Mutating an antibody against the DivIB POTRA domain

The target is the POTRA domain of the cell division protein DivIB from Listeria monocytogenes serovar 1/2a: SKLDKIAVSGNKQLTENEVRKESGLEIGEFVIGISNGKTEDALKKNTLIKDATVSKEGLNDVQINITEF

The starting binder is an antibody Fv: VH: EVQLVESGGGLVQPGRSLRLSCAASGFTFNENEMNWVRQAPGKGLEWVSGINSRGNGTSYADSVQGRFTISRDNGKNSLYLQMNSLRAEDTALYFCAKTPWYTTEDDKTYVWGQGTMVTVSS VL: QSELTQPRSVSGSPGQSVTISCTGSSSNIGGDDNVHWYQQHPGKAPKLLISGNSNRPSGVPDRFSGSKSGNTASLTISGLQAEDEADYYCQSFDFIRNRRVFGTGTDVTVL

Modelled complex:
Amino acid sequence: SKLDKIAVSGNKQLTENEVRKESGLEIGEFVIGISNGKTEDALKKNTLIKDATVSKEGLNDVQINITEF
Amino acid sequence: EVQLVESGGGLVQPGRSLRLSCAASGFTFNENEMNWVRQAPGKGLEWVSGINSRGNGTSYADSVQGRFTISRDNGKNSLYLQMNSLRAEDTALYFCAKTPWYTTEDDKTYVWGQGTMVTVSS
Amino acid sequence: QSELTQPRSVSGSPGQSVTISCTGSSSNIGGDDNVHWYQQHPGKAPKLLISGNSNRPSGVPDRFSGSKSGNTASLTISGLQAEDEADYYCQSFDFIRNRRVFGTGTDVTVL
Repeated sequence: SKLDKIAVSGNKQLTENEVRKESGLEIGEFVIGISNGKTEDALKKNTLIKDATVSKEGLNDVQINITEF
Repeated sequence: EVQLVESGGGLVQPGRSLRLSCAASGFTFNENEMNWVRQAPGKGLEWVSGINSRGNGTSYADSVQGRFTISRDNGKNSLYLQMNSLRAEDTALYFCAKTPWYTTEDDKTYVWGQGTMVTVSS
Repeated sequence: QSELTQPRSVSGSPGQSVTISCTGSSSNIGGDDNVHWYQQHPGKAPKLLISGNSNRPSGVPDRFSGSKSGNTASLTISGLQAEDEADYYCQSFDFIRNRRVFGTGTDVTVL
């Protein structure tokens, strides 16, 4: 399955598009090739992000939940 | 308020067809994977089929593969299940369900509708 | 034929804690996909209880908690109340078979 949707939650200062960009994920890449841990690590490089949880959901979705400082 | 309302169930003979519908409101339908789940009388929950938010990716349980077709119309906020070649073992209450988001702010309270009953019997 | 294994029934007295296990494989629970939990009272539609392994939706009491480790997810009900008497189902996604899968269901009885 290919990534079709990146859902973002927990952002307050950051926009959803900023979080998607910081994740490094791209629509159309294979979901099986996505590392949740590496994606979480990439997100946490942003100094506004205290914590990040990335999970795969169903057919084509990835969910990102962040906590901001 | 999130609502999912199933319709189209009924009593039919084996080998016949039915089309189930699910009308959705109160959430952004075109951003959600949707699923059909059934429950035979006195039995557990059985996933039947799912469809991604854009409608271009589908999946089916082995028991219905080749007989059932899931579809959606994002312009009408509607989910469908075309059920062909029905068998007695397809007898169940059929629920429309949206996929929950992983979030701390919960407008993802689902509503599984109350379901629509399909009875396949001679 | 893939089902997640749950105990058929568990019971407890009011105020006690019960834990429901949900065991699958590396292709579903053991993977990166979310595990969800549903509560179903007799004659009612199922209700989401836990999403994303451990997230508690608005309106769900604090006494419900979820976790997952390896191929097993767990739902714990602490401070059991009479209204918790219901059937409970876990759900995962199988990324090899590209399908959702429910657990066999657990009947919780409050003594």

Binder residues carry H: or L: for the heavy or light chain, and target residues have no prefix. Numbering is sequential along each chain. Every structure and effect described here is computed, not measured.

The site is mostly strands and loops. The heavy chain meets D4, K5, A7, L59, N60 and Q63, while the light chain covers S55 through L59 and reaches I32 and N36. Both chains touch E57. Each candidate is made from, and compared with, the incumbent, the best design so far.

Q: What does H:Y102F do in CDR-H3?

A: It is predicted to be neutral and is not kept. Without its hydroxyl, the ring still rests on Q63 and also reaches A7, so the hydroxyl seems dispensable here.

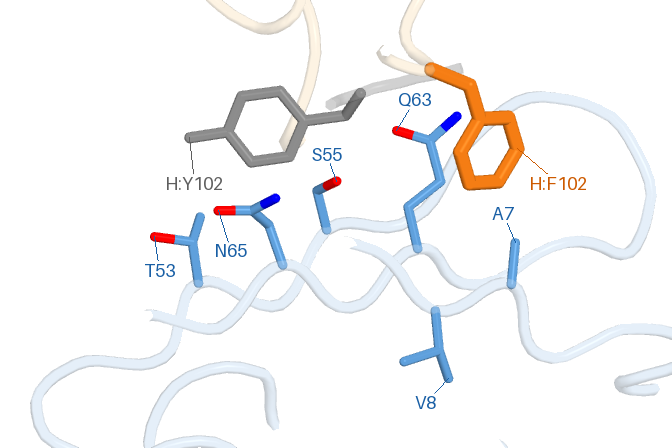
H:Y102F, old side chain in gray and new in orange, with target residues including A7 and Q63 in blue. These views use one predicted model apiece and draw its polar contacts as dashes; some don't hold up in repeat predictions, and the text doesn't count them.

Q: How does H:G50A/H:R54H/H:P100N fare?

A: It underperforms badly in silico. The original residues supply a glancing contact with L59, a salt bridge to D4 and a backbone hydrogen bond to Q63, respectively. The candidate cannot be placed reliably on the target, so contacts cannot tell us which mutation is responsible.

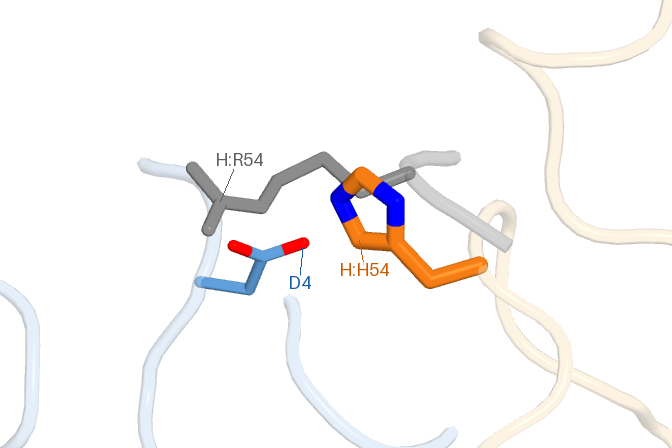
H:R54H beside target D4.

Q: What about H:W101F/L:D32G?

A: The pair is predicted to weaken binding. The smaller ring still touches A7 and adds Q63, while glycine trades a salt bridge with K56 for a bond between backbones. Either the smaller ring or the missing charge could be the cost.

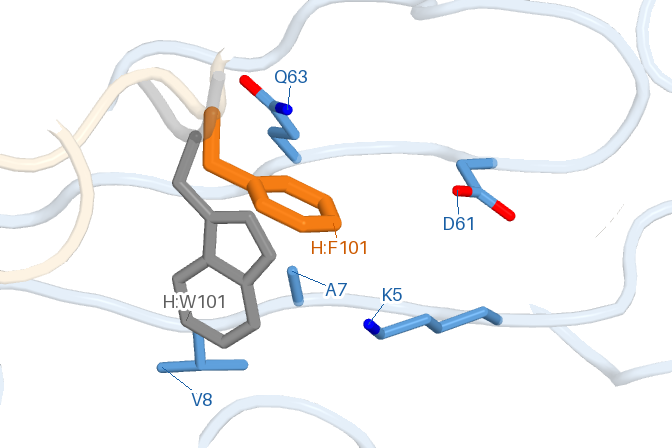
H:W101F with target K5, A7, D61 and Q63.

Q: What happens with L:D33Q in CDR-L1?

A: The prediction is deleterious. Glutamine lies against K56 as aspartate does, but neighboring L:D32 stops packing there. The longer side chain may unsettle the loop's fit.

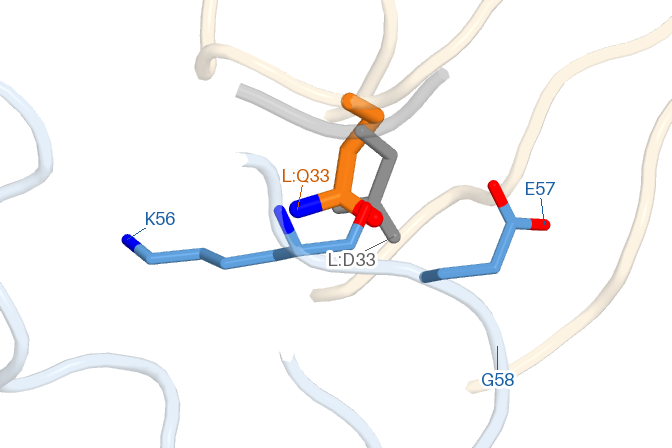
L:D33Q near target K56, E57 and G58.

Q: And the combination H:Y102F/L:D33Q?

A: It comes out neutral in silico, and the starting design remains the incumbent. L:Q33 stays against K56, while H:F102 spreads from Q63 onto T53, S55, I64 and N65. That broader contact may offset the penalty of L:D33Q alone.

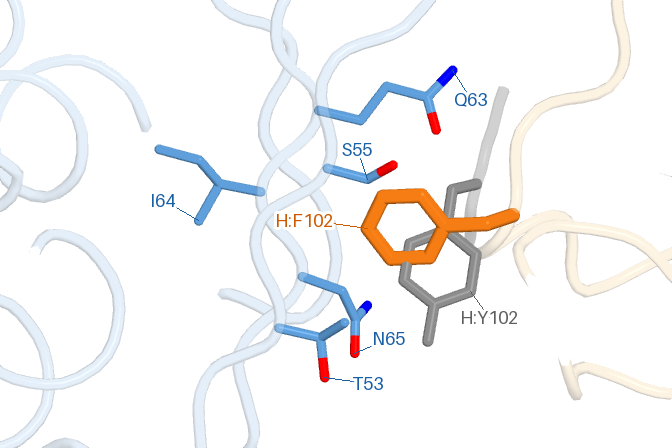
H:Y102F with target T53, S55, Q63, I64 and N65.

Q: What should we expect from L:D32G/L:D33N/L:N98Q?

A: This candidate is predicted to strengthen binding and becomes the incumbent. The K56 salt bridge goes, but N36 now hydrogen-bonds to L:N33 and the backbones of L:G31 and L:G32. L:N33 also bonds to the K56 backbone, and L:Q98 preserves the bond to S1. A flexible glycine beside a short amide plausibly lets the loop settle against N36, though no single mutation can take the credit.

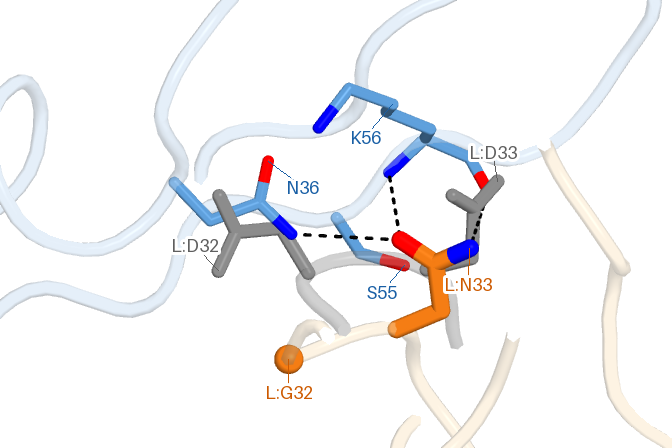
L:D32G/L:D33N near target N36, S55 and K56, with the old binder overlaid on the new pose.

Q: Where does H:T103L/L:G32N/L:F95W lead?

A: It underperforms the new incumbent in silico. H:L103 only grazes Q63, where threonine has no steady partner, and L:W95 adds I32 to the existing K56 contact. L:N32 merely brushes the target, and the hydrogen bonds from CDR-L1 to N36 disappear, which may outweigh the added bulk.

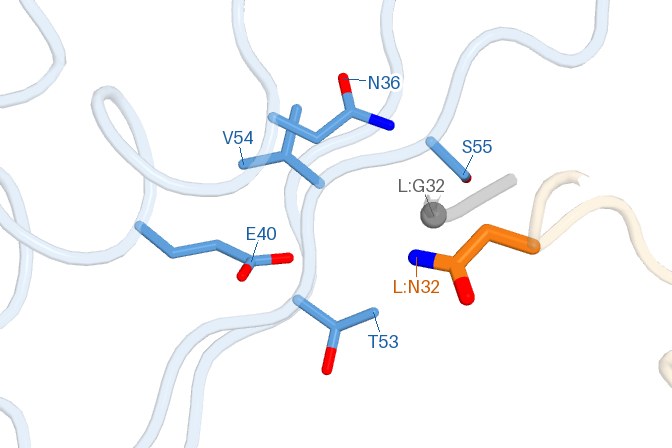
L:G32N with target N36, E40 and T53 through S55.

Q: What does H:W101L do on its own?

A: It is predicted to be deleterious. Tryptophan spans A7, E57, D61 and Q63, whereas leucine reaches only Q63. The binder shifts, and the CDR-L1 glycines lose their bonds to N36, suggesting that the broad ring helps position the whole interface.

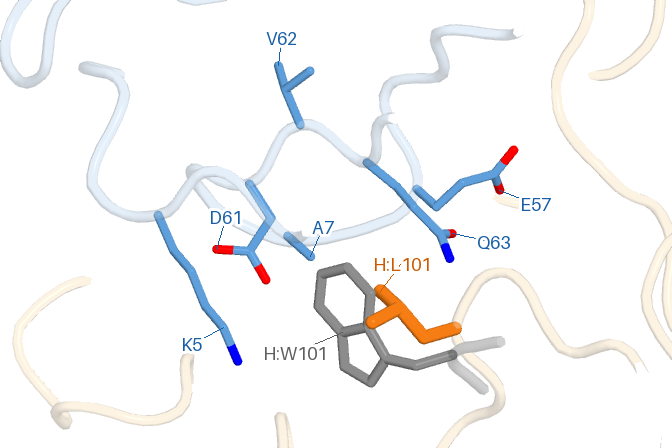
H:W101L among target A7, E57, D61 and Q63.

Q: How does H:T104N compare?

A: It outperforms the incumbent in silico and is carried forward. Threonine makes no lasting contact, but asparagine lies against S9 and hydrogen-bonds to N11 and the G10 backbone. Its amide, both a donor and an acceptor, appears to extend the interface onto this polar loop.

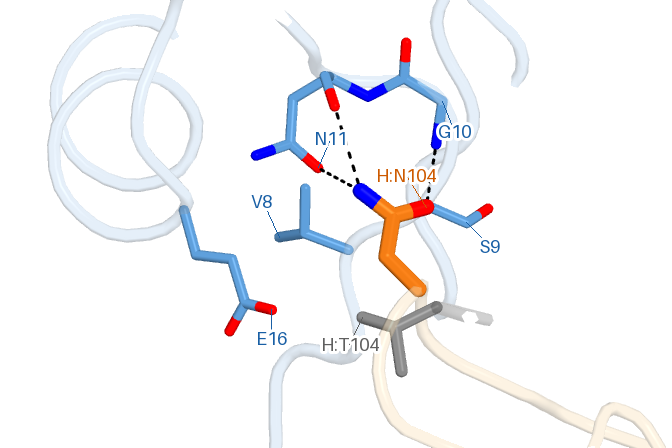
H:T104N beside target S9, G10 and N11.

Q: What if the same position takes H:N104V?

A: Predicted binding weakens, so asparagine stays. Valine touches N65 in place of S9, G10 and N11, and its side chain cannot hydrogen-bond. A purely nonpolar group may be a poor match for this polar edge.

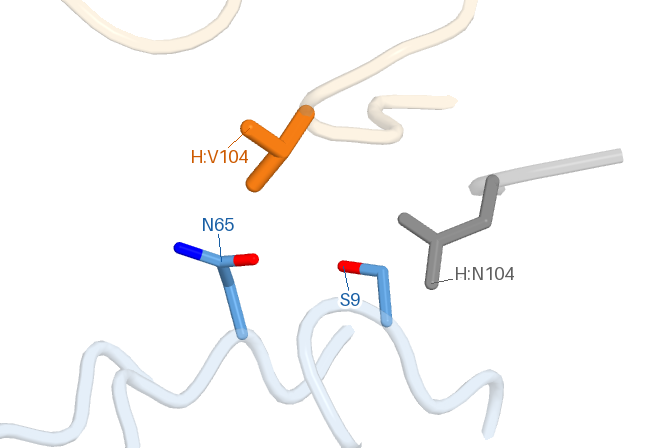
H:N104V near target S9 and N65, with the old binder overlaid on the new pose.

Q: What comes of H:S59N/H:T103W/L:N33G?

A: It is predicted to be strongly deleterious. The two heavy-chain positions only skim the target in the incumbent, whereas L:N33 bonds to N36 and the K56 backbone. Losing that amide or adding a bulky ring could matter, but there is no dependable model of the complex to explain the result.

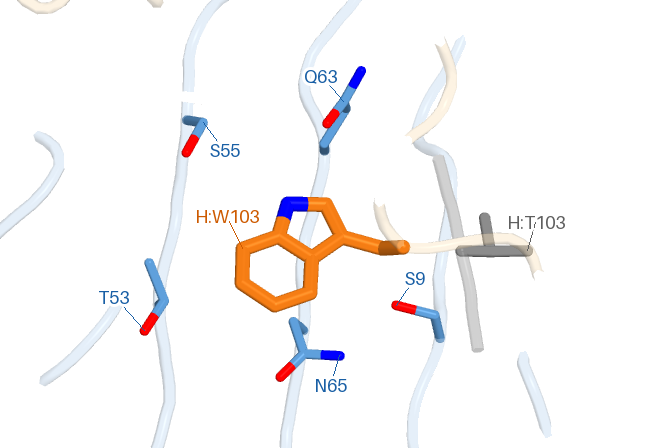
H:T103W near target S9, Q63 and N65, with the old binder overlaid on the new pose.

Q: How about H:E33N/H:Y102H/L:N33T?

A: Computed binding is much weaker. H:N33 replaces a like-charge approach to D61 with a hydrogen bond, and H:H102 gains one to S9, both attractive on paper. However, H:N33 lacks glutamate's bond to the L59 backbone, and L:T33 touches K56 without bonding to it or to N36. These losses may dominate, though the mutations cannot be separated.

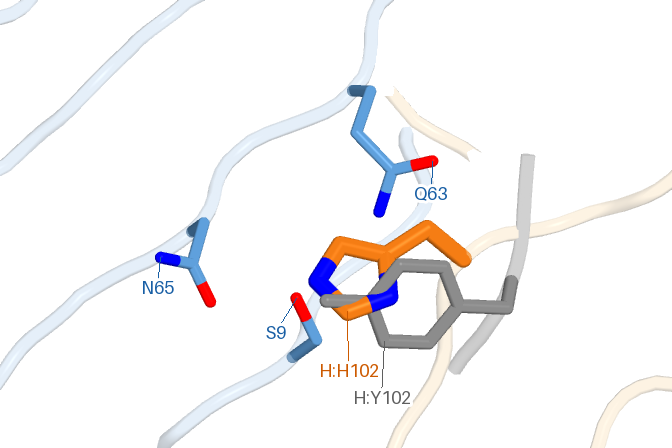
H:Y102H with target S9, Q63 and N65.

Q: What is the effect of H:T103L/L:R100N?

A: The candidate underperforms in silico. Leucine finds N65, but neighboring H:N104 loses hold of S9 and G10. Asparagine at L:100 gives up arginine's bond to the E57 backbone, perhaps because it is too short. Either change could account for the decline.

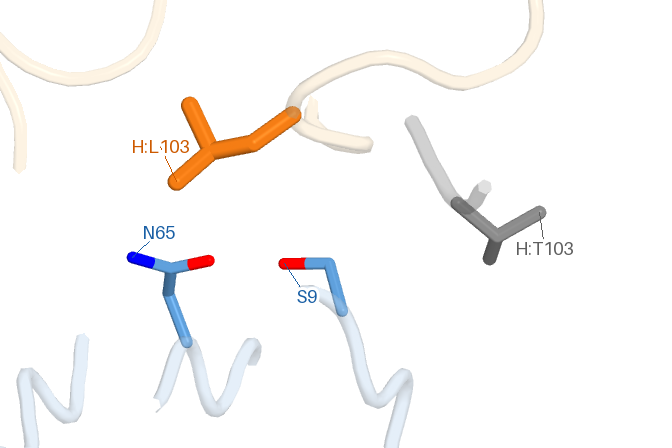
H:T103L near target S9 and N65, with the old binder overlaid on the new pose.

Q: What follows from H:R54N/H:E105Y?

A: Predicted binding is about the same, and the incumbent stands. The D4 salt bridge is lost, while tyrosine removes a negative charge close to E16. The effects may cancel, or both may be small.

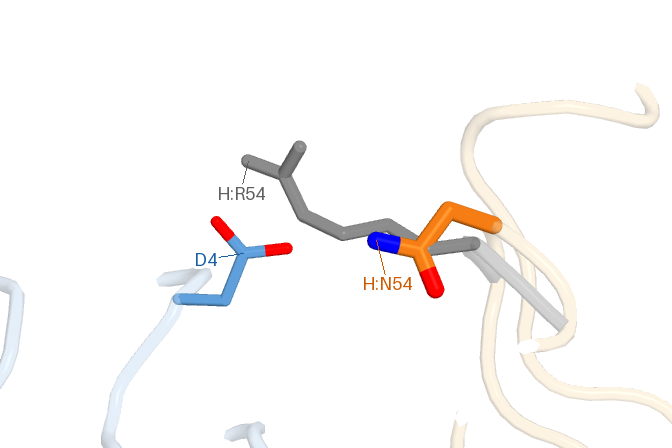
H:R54N beside target D4.

Q: How does the design respond to L:N34S?

A: The mutation is predicted to weaken binding. Asparagine lies against S55, bonds to it through the backbone and also bonds to E57, whereas serine engages only E57. Bonds to N11 and N36 are lost elsewhere, so the S55 contact may help keep the binder aligned along the strand.

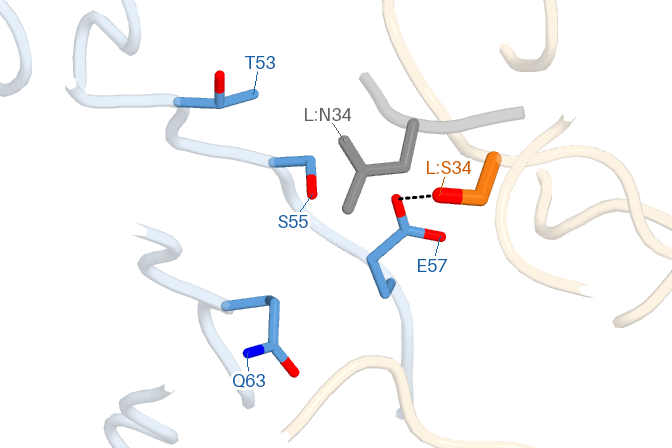
L:N34S with target T53, S55, E57 and Q63.

Q: What do we get from H:R54K/L:R100Q?

A: The pair is predicted to be beneficial and joins the incumbent. Lysine keeps the D4 salt bridge without arginine's packing, and glutamine keeps the bond to the E57 backbone, which evidently needs no positive charge. The contacts change too little to explain the gain or assign it to either mutation.

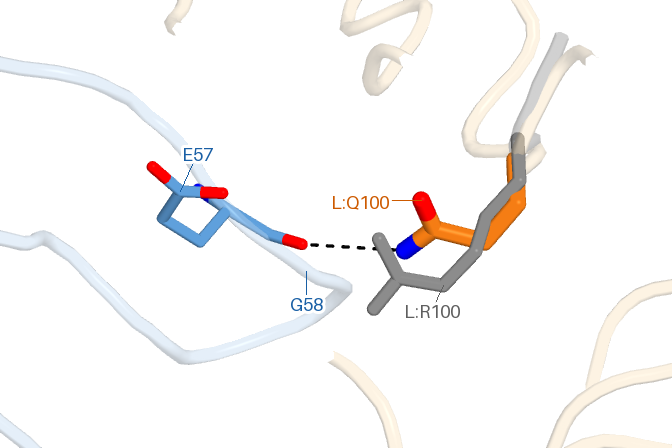
L:R100Q beside target E57 and G58.

Q: What does the reversion H:N104T do now?

A: It is neutral in silico and is not adopted. The bonds to G10 and N11 vanish, while H:W101 gains contact with E57 and Q63, possibly in compensation. Asparagine's earlier advantage seems to depend on the surrounding sequence.

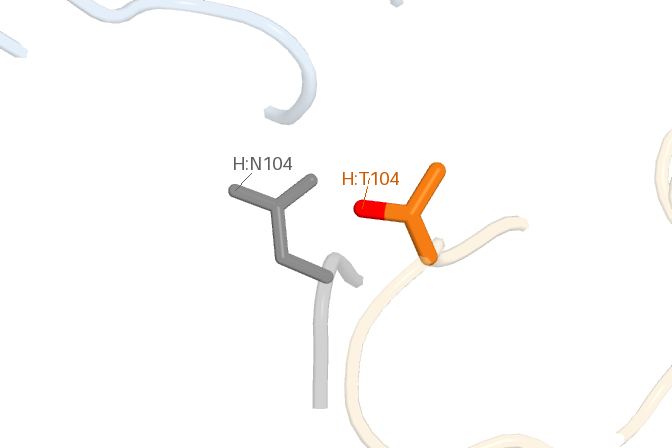
H:N104T, with the old binder overlaid on the new pose and no target residue near enough to draw.

Q: And H:N104H?

A: The prediction is neutral, leaving asparagine in place. Histidine bonds to E16 instead of G10 and N11, and H:K54 loses its salt bridge. This edge appears to accept several polar side chains.

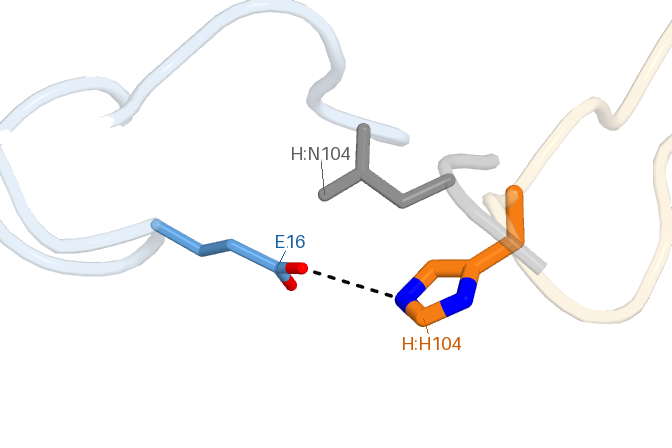
H:N104H near target E16, with the old binder overlaid on the new pose.

Q: What does H:N52Q change in CDR-H2?

A: It roughly matches the incumbent in silico and is not kept. The longer amide stays against L59 and exchanges a bond to N60 for bonds to D4 and the L59 backbone. Meanwhile H:K54 lets go of D4, so the trade may simply be even.

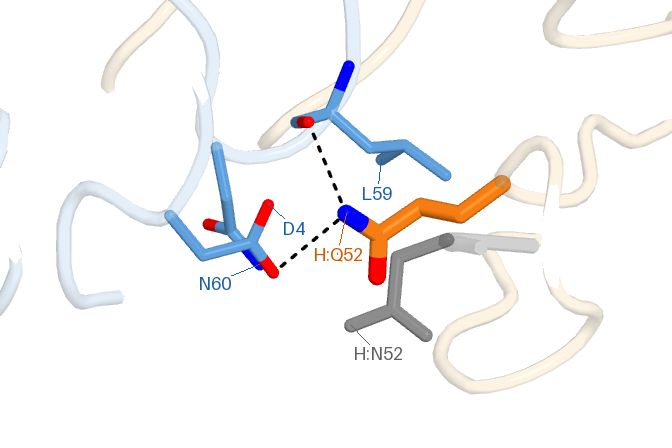
H:N52Q with target D4, L59 and N60.

The best design overall carries H:R54K/H:T104N/L:D32G/L:D33N/L:N98Q/L:R100Q. It far outperforms the start in silico, and its interface is modelled with moderate confidence.

Its sequence is: VH: EVQLVESGGGLVQPGRSLRLSCAASGFTFNENEMNWVRQAPGKGLEWVSGINSKGNGTSYADSVQGRFTISRDNGKNSLYLQMNSLRAEDTALYFCAKTPWYTNEDDKTYVWGQGTMVTVSS VL: QSELTQPRSVSGSPGQSVTISCTGSSSNIGGGNNVHWYQQHPGKAPKLLISGNSNRPSGVPDRFSGSKSGNTASLTISGLQAEDEADYYCQSFDFIRQRQVFGTGTDVTVL

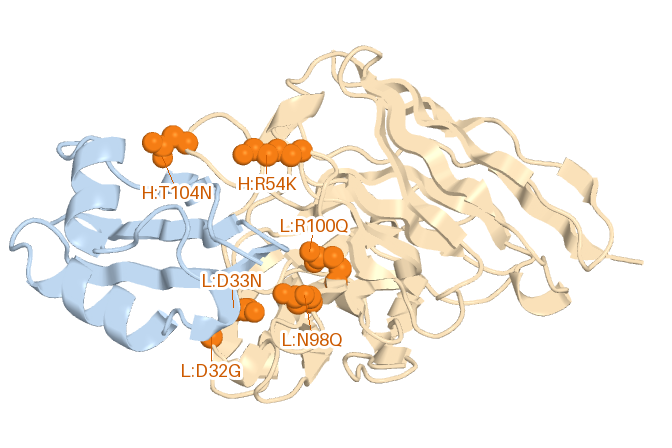
The final complex, with the target pale blue, the binder pale orange and side chains that differ from the start as orange spheres.

What, then, does this target want? The predictions favor a largely polar grip on N36 and the stretch from S55 to L59. In CDR-L1 that means glycines at L:31 and L:32 offering their backbones to N36, followed by asparagines at L:33 and L:34 for N36 and S55 through E57. L:H36 and L:Q100 also hydrogen-bond to E57, L:F93 covers K56 through L59, and H:E33 holds the L59 backbone.

On the heavy chain, they favor the large ring of H:W101 over K5, A7 and D61, and a polar residue at H:104. Lysine at H:54 suits D4, although that salt bridge appears negotiable, and H:52 accepts either amide.

The clearest things to avoid, each predicted to weaken binding on its own, are leucine at H:101, valine at H:104, serine at L:34 and, in the starting background, glutamine at L:33. Bulky residues at H:103 and asparagine at L:100 also deserve caution, though they appear only alongside other mutations.